The target is Immunity protein 50 from Bacillaceae, or possibly one domain of it.

Target sequence: MWNDYFSDDKFISMIYSNVPPLKNLRIEKIEISREGDRITIGFDLPMFPDKPPKKWLEKGYSTAFIEIDFFDIKEVNIQSNESSYRGDIEINKDNEADIFTVRIIGTVKTSIKAGVGIIQSVKGY

Starting nanobody, numbered sequentially like the target: DVQLQASGGGSVQAGGSLRLSCVASQNPFSFILQGWYRQVPGSQRERVALIVKDYAPYAGSVEGRFTISRDNAKNSIYLQMNNLKPEDSAVYYCRAGGDEVYWGQGTQVTVSS

Co-folded model of the target and the binder:
């Protein structure tokens, strides 16, 4: 599953019995910052966790939102003709080249190659 | 504005060690990313070691031989390079920044067989 490529995926693995595939997602942002050195993708996970943190239930949250940061950027392409971003996200890591490859397919088309990827945050809302 | 001063390069025999230092003109700890890149003439700069939050990703070619660290009191970032190989010869650049990115001037490392 996509989360296995991240060394910091423990929280995701704890809140889901089965980590869902990244299909038909609401994509909140694709952000390029630090003069192109950092790319953040923020999106809703496709279902609310089956083992949510207790505080999320207490706050009445119904959606899990994740931000993934990429650093050491090798390539980025973003193309969109629409103002509402939805799509599938494919995340792979080439172990030999030590490169993350990210592809977004949908109302926004994206390709990213980066040497470093990290799960920046997982939040409920 | 942050300025980075890299030092500690030099010439060593294969199997030797060097310690690179990078002193920042301002406290670099609020920055999201700090670390070291290297460049061989004719090639793009490549990642050697970074610190991102509590995560320190190393290039596969240096893992187990190089160690990145920092000293908050001295505004410094270090790269300990052990068991050096000729293919480690390059100009080493330190890098840091939050929303903006800063580079040091580089320091030459030369490893002879």
């Amino acid at each position: 599953m996509w989360n296995d490529y991240f060394s910091d995926d423990k929280f995701i693995s704890m809140i889901y019995s089965n980590v869902p595939p990244l299909k038909n997602l609401r994509i909140e942002k694709i952000e390029i910052s630090r003069e192109g050195d950092r790319i953040t993708i923020g999106f809703d996970l496709p279902m609310f966790p089956d083992k949510p943190p207790k505080k999320w239930l207490e706050k009445g949250y119904s959606t899990a939102f994740i931000e993934i940061d990429f650093f050491d950027i090798k390539e980025v392409n973003i193309q969109s003709n629409e103002s509402s971003y939805r799509g599938d996200i494919e995340i792979n890591k080439d172990n030999e080249a030590d490169i993350f490859t990210v592809r977004i397919i949908g109302t926004v088309k994206t390709s990213i190659k980066a040497g470093v990827g990290i799960i920046q945050s997982v939040k409920g809302y | 504005d942050v300025q980075l001063q890299a030092s500690g390069g030099g010439s060593v025999q294969a199997g030797g060690s060097l310690r690179l230092s990078c002193v920042a003109s301002q406290n670099p700890f609020s920055f999201i990313l700090q670390g070291w890149y290297r460049q061989v003439p004719g090639s793009q700069r490549e990642r050697v070691a970074l610190i991102v939050k509590d995560y320190a990703p190393y290039a596969g070619s240096v893992e187990g031989r190089f160690t990145i660290s920092r000293d908050n009191a001295k505004n410094s970032i270090y790269l300990q390079m052990n068991n050096l190989k000729p293919e480690d010869s390059a100009v080493y650049y330190c890098r840091a920044g939050g929303d903006e990115v800063y580079w040091g001037q580089g320091t030459q490392v030369t490893v002879s067989s």

The structures and binding effects described here, however plausible, are only computed predictions.

Round 1 made two mutations in the nanobody, Y55→R in CDR2 and G97→V in CDR3. Y55 had grazed target S7 and V116 through I118, while the G97 backbone hydrogen-bonded to target R34. In silico, the pair lowered affinity and was discarded. R55 formed a salt bridge with target D8, and V97 traded the hydrogen bond for packing against R34. These contacts did not explain the decline.

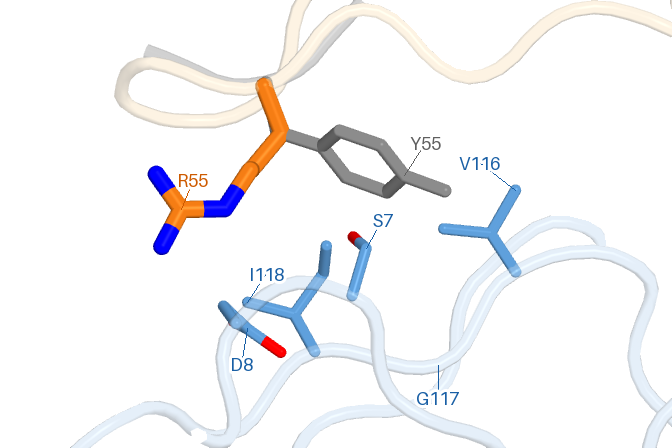
Y55→R near target D8 and I118, with the old side chain gray, the new one orange and target residues blue. Each close-up shows one of several predicted models, with close polar atoms joined by dashes; the description keeps to bonds found in a majority of the models.

Round 2 combined K53→Y in CDR2 with G97→M. K53 had lain against target I118 and hydrogen-bonded to Q120. Predicted binding improved, making this the best design so far. Y53 hydrogen-bonded to target R38 and D69 and packed against F71, I118 and Q120, while M97 reached R34, D37 and F71. Nanobody Y37 also gained a hydrogen bond to target D72. Tyrosine's ring and hydroxyl likely suited this mixed hydrophobic and charged surface, though methionine may have shared the credit.

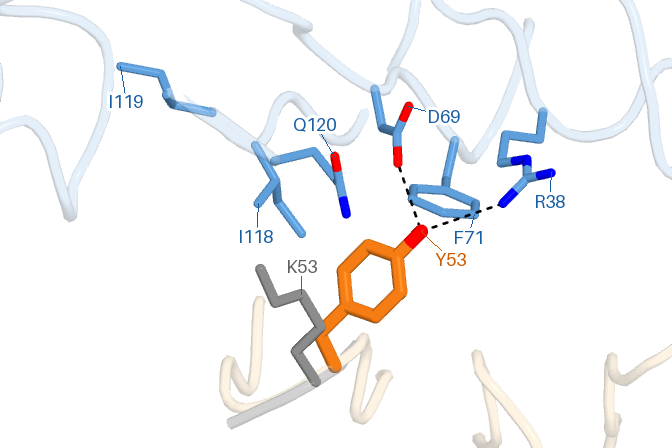
K53→Y among target R38, D69, F71, I118 and Q120.

Round 3 introduced L33→F in CDR1 and V52→I, Y55→I and P57→D in CDR2. L33 and V52 had touched target F71, Y55 had now settled against D8 and I118, and P57 had rested on V116. The computed verdict was detrimental. F33 still met F71 and I52 added V116, but I55 lost contact. D57 placed a charge against hydrophobic V116, one possible cost among several.

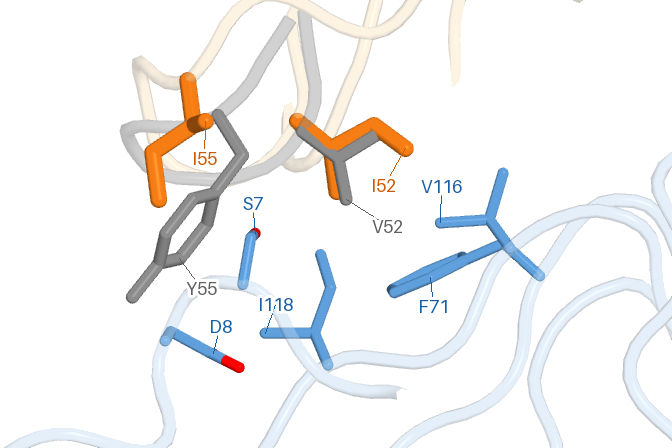
V52→I and Y55→I with target D8, F71, V116 and I118.

Round 4 paired I32→T in CDR1 with D99→W in CDR3. I32 had packed against target R38 and F71, whereas D99 only brushed R34. The variant was predicted to be strongly affinity-reducing. Both new residues merely skimmed R34, so the smaller, more polar threonine may have given up packing that tryptophan did not replace.

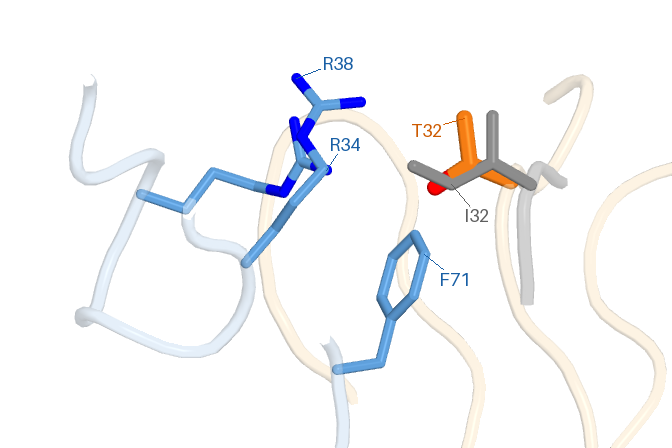
I32→T near target R34, R38 and F71.

Round 5 tested F29→L in CDR1 and P57→F. F29 had no lasting target contact, and P57 touched target V116. Modelled engagement intensified, and both mutations were carried forward. L29 stayed clear of the target, while F57 covered both V116 and I118. Broader coverage of these hydrophobic strand residues was the likeliest reason, although an indirect effect of L29 remained possible.

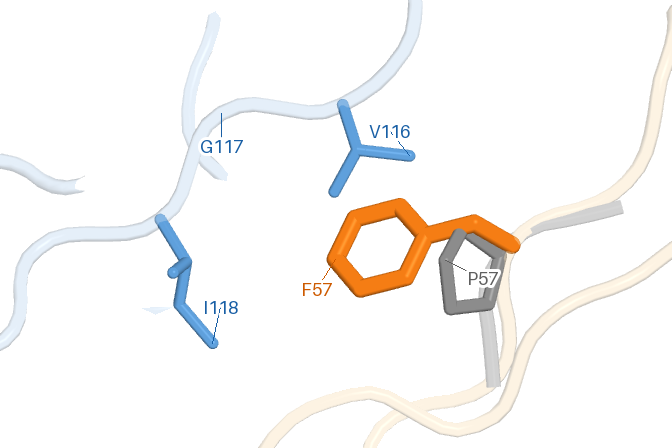
P57→F over target V116, G117 and I118.

Round 6 brought I32→M together with G98→W in CDR3. I32 had leaned on target R38 and F71, and the backbone of G98 had hydrogen-bonded to R34. The predicted effect was to weaken binding severely. No reliable bound arrangement emerged, so contacts could not be assigned. The loop may have needed glycine's small size or backbone freedom.

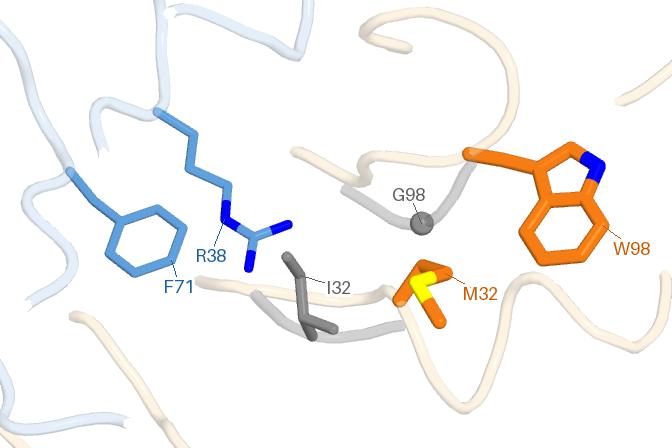
G98→W and I32→M with target R38 and F71, the variant overlaid on the earlier design's pose.

Round 7 made L33→P, Y55→I, Y58→L in CDR2 and V101→G in CDR3. On the target, L33 had contacted F71, Y55 both D8 and I118, Y58 just the edge of D98, and V101 both R34 and E35. In silico, affinity fell sharply. The nanobody shifted position, I55 and G101 made no stable contact, I32 left target R38 and F71, and Y53 lost its bond to R38. Proline's backbone constraint or the missing valine side chain could have unsettled the fit.

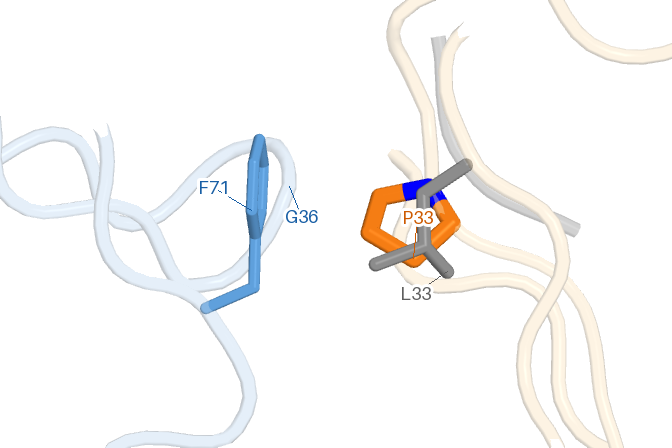
L33→P beside target G36 and F71.

Round 8 applied I32→F and Y53→F. Both old residues had touched target F71, and Y53 had hydrogen-bonded to R38 and D69. Predicted binding deteriorated. F32 added contact with target R34, but F53, lacking a hydroxyl, lost both hydrogen bonds and its packing on I118. This suggested that the hydroxyl mattered, though the mutation was not tested alone.

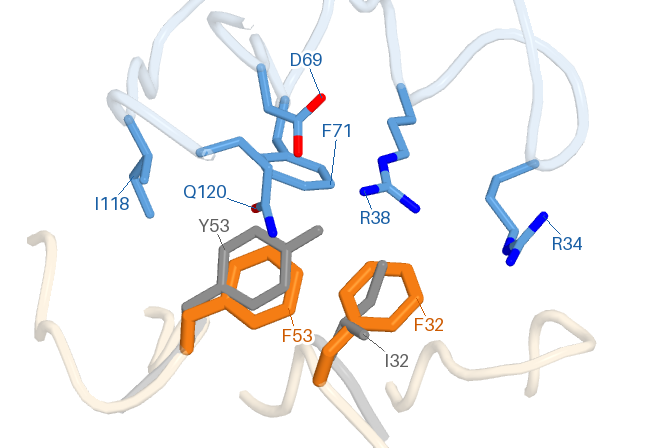
Y53→F and I32→F with target R34, R38, D69, F71 and I118.

Round 9 combined P28→I in CDR1, V52→I, Y55→Q and E100→R in CDR3. V52 had packed against target F71 and Y55 against D8 and I118, while P28 and E100 had no steady partners. The computed verdict was beneficial, and this became the best design so far. I52 spanned target F71, V116 and I118, R100 grazed E35, and I28 and Q55 made no lasting contact. The backbones of nanobody G60 and V101 gained hydrogen bonds to target D98 and E35, respectively. Fuller hydrophobic packing and a favorable charge near E35 may both have helped, although V52→I had not rescued round 3.

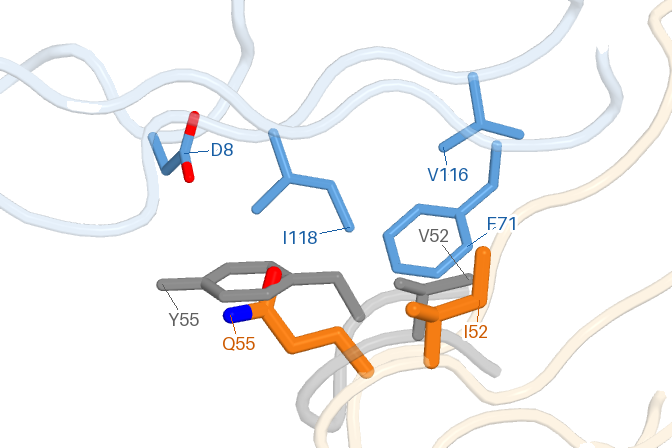
V52→I and Y55→Q with target D8, F71, V116 and I118.

Round 10 introduced I32→L, I52→F, R95→W in CDR3 and V101→I. On the target, I32 now only skimmed R34, R38 and F71, I52 covered F71, V116 and I118, R95 formed a salt bridge with D37, and V101 lay along R34, E35 and D37. The variant was predicted to be strongly affinity-reducing. L32 packed against R38 and F71 and I101 kept the valine's contacts, but W95 lost the salt bridge and F52 retained only I118. Nanobody Y53 also lost both hydrogen bonds, perhaps displaced by its bulkier neighbor.

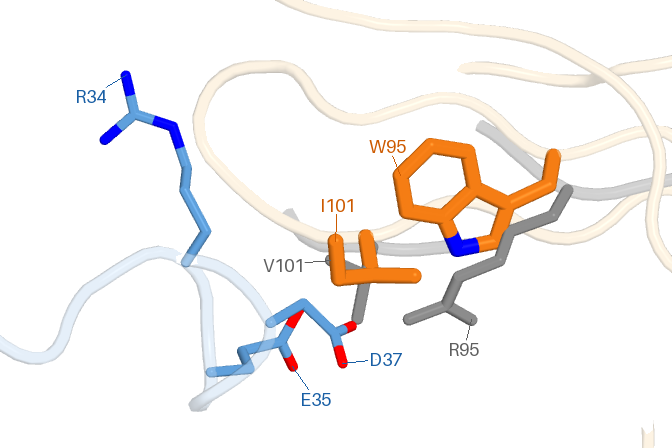
V101→I and R95→W with target R34, E35 and D37.

Round 11 tried I32→L and L33→I, at one lightly touching position and one packed against target F71. Modelled engagement waned. Both residues kept similar contacts, but nanobody M97 slipped off F71. Side-chain branching may therefore have mattered even when size and hydrophobicity stayed alike.

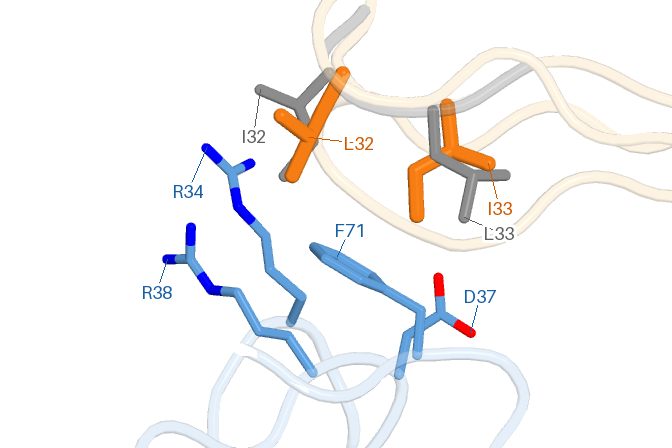
I32→L and L33→I near target R34, D37, R38 and F71.

Round 12 made I52→V and M97→S. I52 had covered target F71, V116 and I118, and M97 had packed against R34, D37 and F71. The predicted effect was weaker binding. V52 lost V116, while S97 hydrogen-bonded to R34 and D37 but no longer reached F71. The new polar bonds apparently did not repay the lost packing.

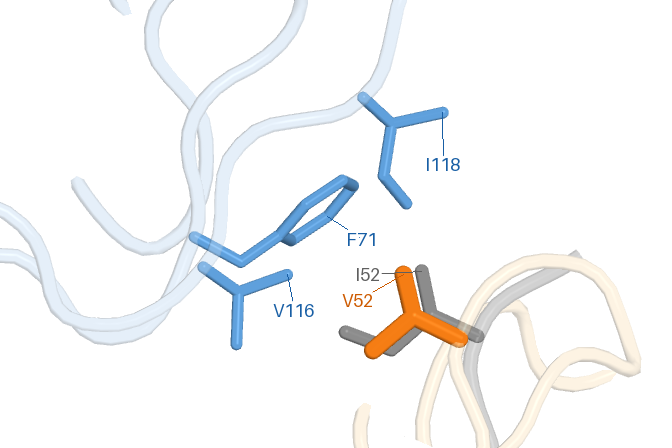
I52→V against target F71, V116 and I118.

Round 13 paired I52→V with R95→V, altering the same hydrophobic contact and the partner of target D37. In silico, affinity dropped. V52 held only target F71, and V95, short and uncharged, made no steady contact. Either loss could have been responsible.

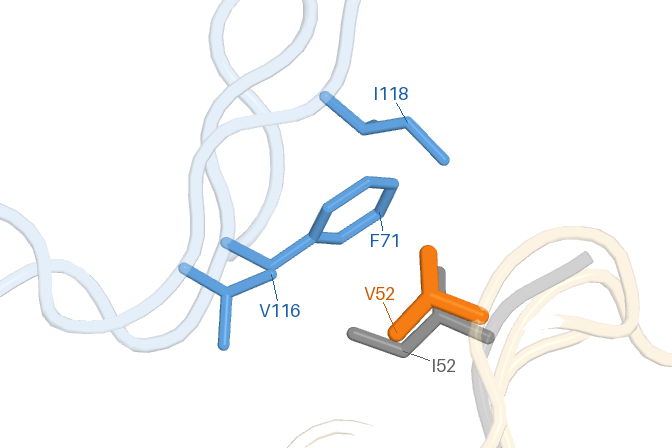
I52→V beside target F71, V116 and I118.

Round 14 tested I32→Q and R100→Y. I32 had lightly touched target R34, R38 and F71, and R100 had grazed E35. Predicted binding deteriorated. Q32 hydrogen-bonded to both target arginines, and Y100 stayed marginal. Exposed hydrogen bonds often gain little because they replace bonds to water, and removing the positive charge near E35 may also have hurt.

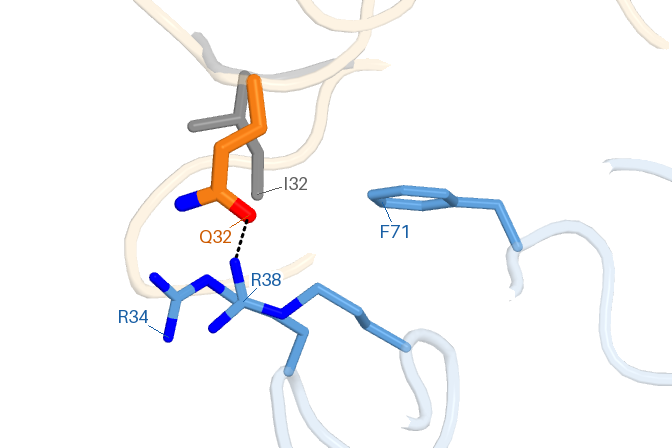
I32→Q near target R34, R38 and F71.

Round 15 combined I52→V, D54→G in CDR2, F57→N and M97→S. D54 had no stable contact, while the other three together covered target F71, V116 and I118. The computed verdict was detrimental. V52 lost V116, N57 lost I118, G54 stayed clear, and S97 had only a hydrogen bond to target D37. Thinner hydrophobic coverage was the likely cause.

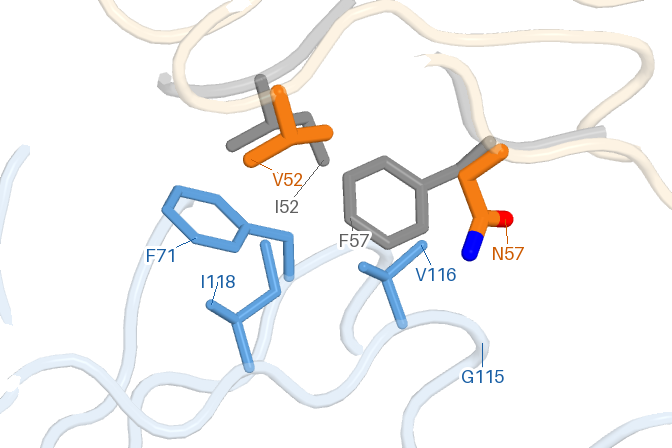
I52→V and F57→N with target F71, V116 and I118.

Round 16 introduced A59→F in CDR2, M97→R, G98→S and R100→I. A59 and R100 had brushed target D98 and E35, respectively, M97 had spanned R34, D37 and F71, and G98 had bonded to R34. The variant was predicted to be strongly affinity-reducing. F59 packed against target D98 and V116, but framework R47 lost its salt bridge to D98 and nanobody Y37 lost D72. R97 retained only target D37, S98 lost the backbone bond, and I100 lost contact. The added ring may have disturbed the framework contacts while CDR3 loosened.

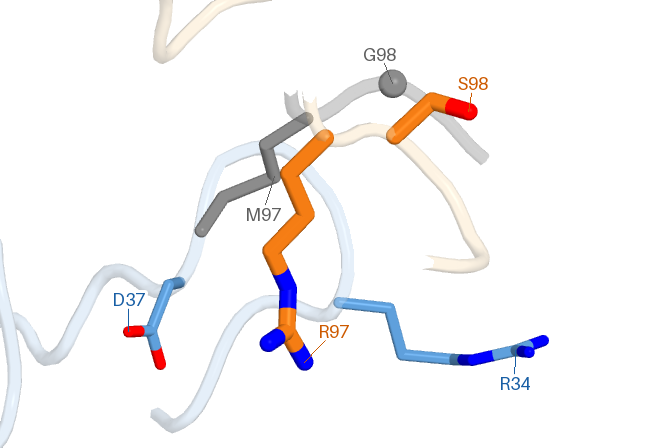
M97→R and G98→S near target R34 and D37, the old nanobody overlaid on the new pose.

Round 17 made F57→V, M97→S, G98→S and R100→S. F57 had covered target V116 and I118, and the CDR3 residues had touched R34, E35, D37 and F71. Modelled engagement waned. S97 hydrogen-bonded to R34 and D37, S98 kept the backbone bond and S100 still grazed E35, yet V57 lost I118 and S97 missed F71. Reduced packing again offered a plausible explanation.

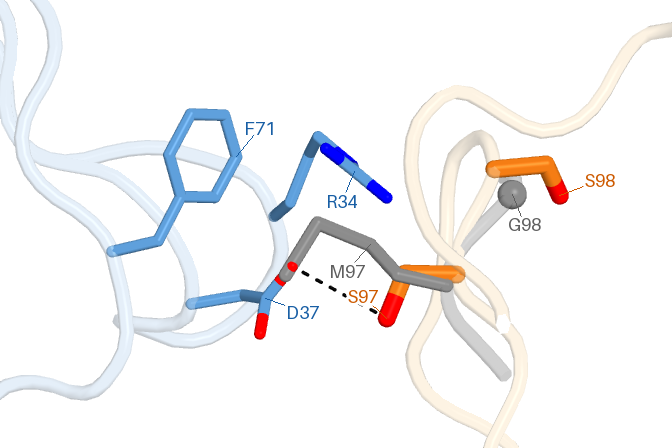
M97→S and G98→S with target R34, D37 and F71.

Round 18 applied Y53→L, F57→R, Y58→R and R100→Y. Y53 had bonded to target R38 and D69, both Y53 and F57 had packed on its hydrophobic patch, and Y58 and R100 were peripheral. The predicted effect was much weaker binding. The complex could not be placed with confidence, perhaps because two aromatic anchors went at once.

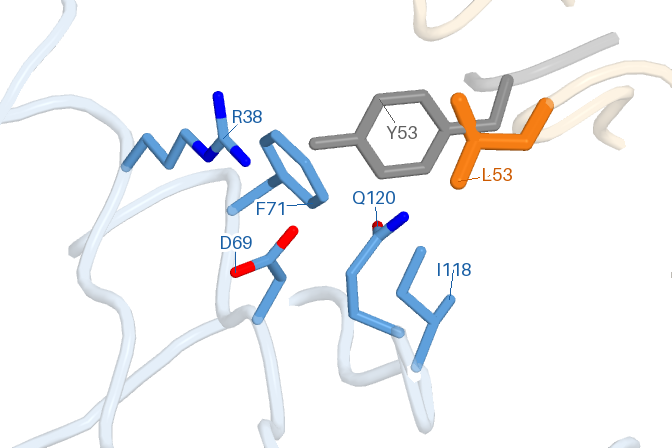
Y53→L with target R38, D69, F71, I118 and Q120.

Round 19 paired L33→H with G98→N, replacing residues that had touched target F71 and R34, respectively. In silico, affinity fell sharply. H33 kept F71 and gained a hydrogen bond to target D37, and N98 kept its backbone bond, although nanobody V101 lost its bond to E35. The contacts did little to explain so large a decline.

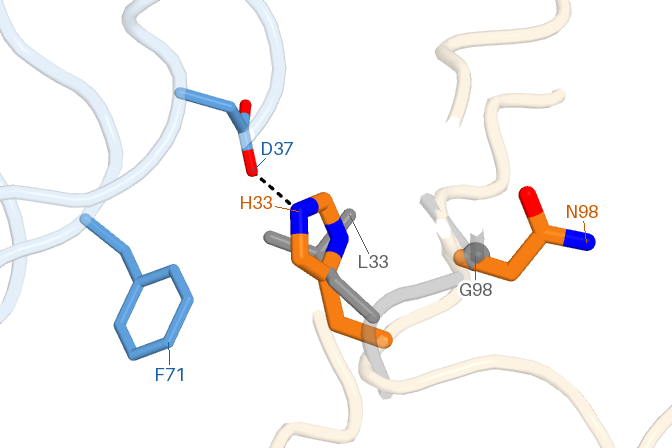
L33→H and G98→N near target D37 and F71.

The best design overall came from round 9. It carried P28→I, F29→L, V52→I, K53→Y, Y55→Q, P57→F, G97→M and E100→R, and was predicted to bind far better than the start, with a confidently modelled interface.

Final sequence: DVQLQASGGGSVQAGGSLRLSCVASQNILSFILQGWYRQVPGSQRERVALIIYDQAFYAGSVEGRFTISRDNAKNSIYLQMNNLKPEDSAVYYCRAMGDRVYWGQGTQVTVSS

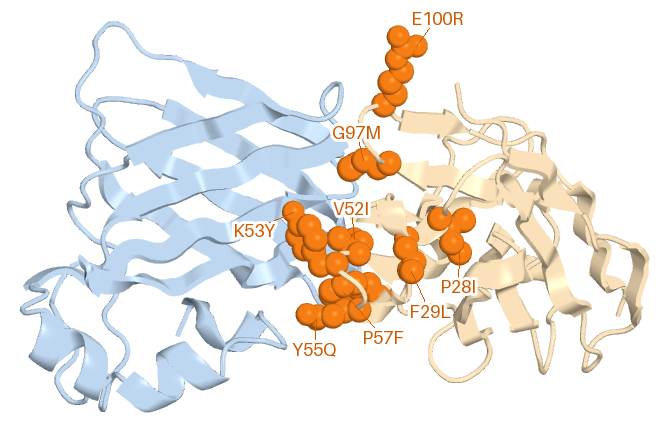
The final complex, with the target pale blue, the nanobody pale orange and side chains differing from the start as orange spheres.

The predictions favored covering target F71, V116 and I118 with well-fitted hydrophobic side chains: leucine at nanobody position 33, isoleucine at 52, phenylalanine at 57 and methionine at 97. Position 53 favored tyrosine, which packed on that patch while bonding to target R38 and D69. Around it, nanobody R95 paired with target D37, and the unmutated framework residues R47 and Y37 held D72, with R47 also reaching D98. Nanobody G98 and V101 supplied backbone bonds to target R34 and E35.

The predictions disfavored shrinking those hydrophobic residues or trading their packing for polar contacts. Every variant that replaced nanobody I32, L33, R95 or G98 also fared worse, whereas position 55 needed no direct contact. Because mutations always came in groups, these preferences remained inferences about individual positions.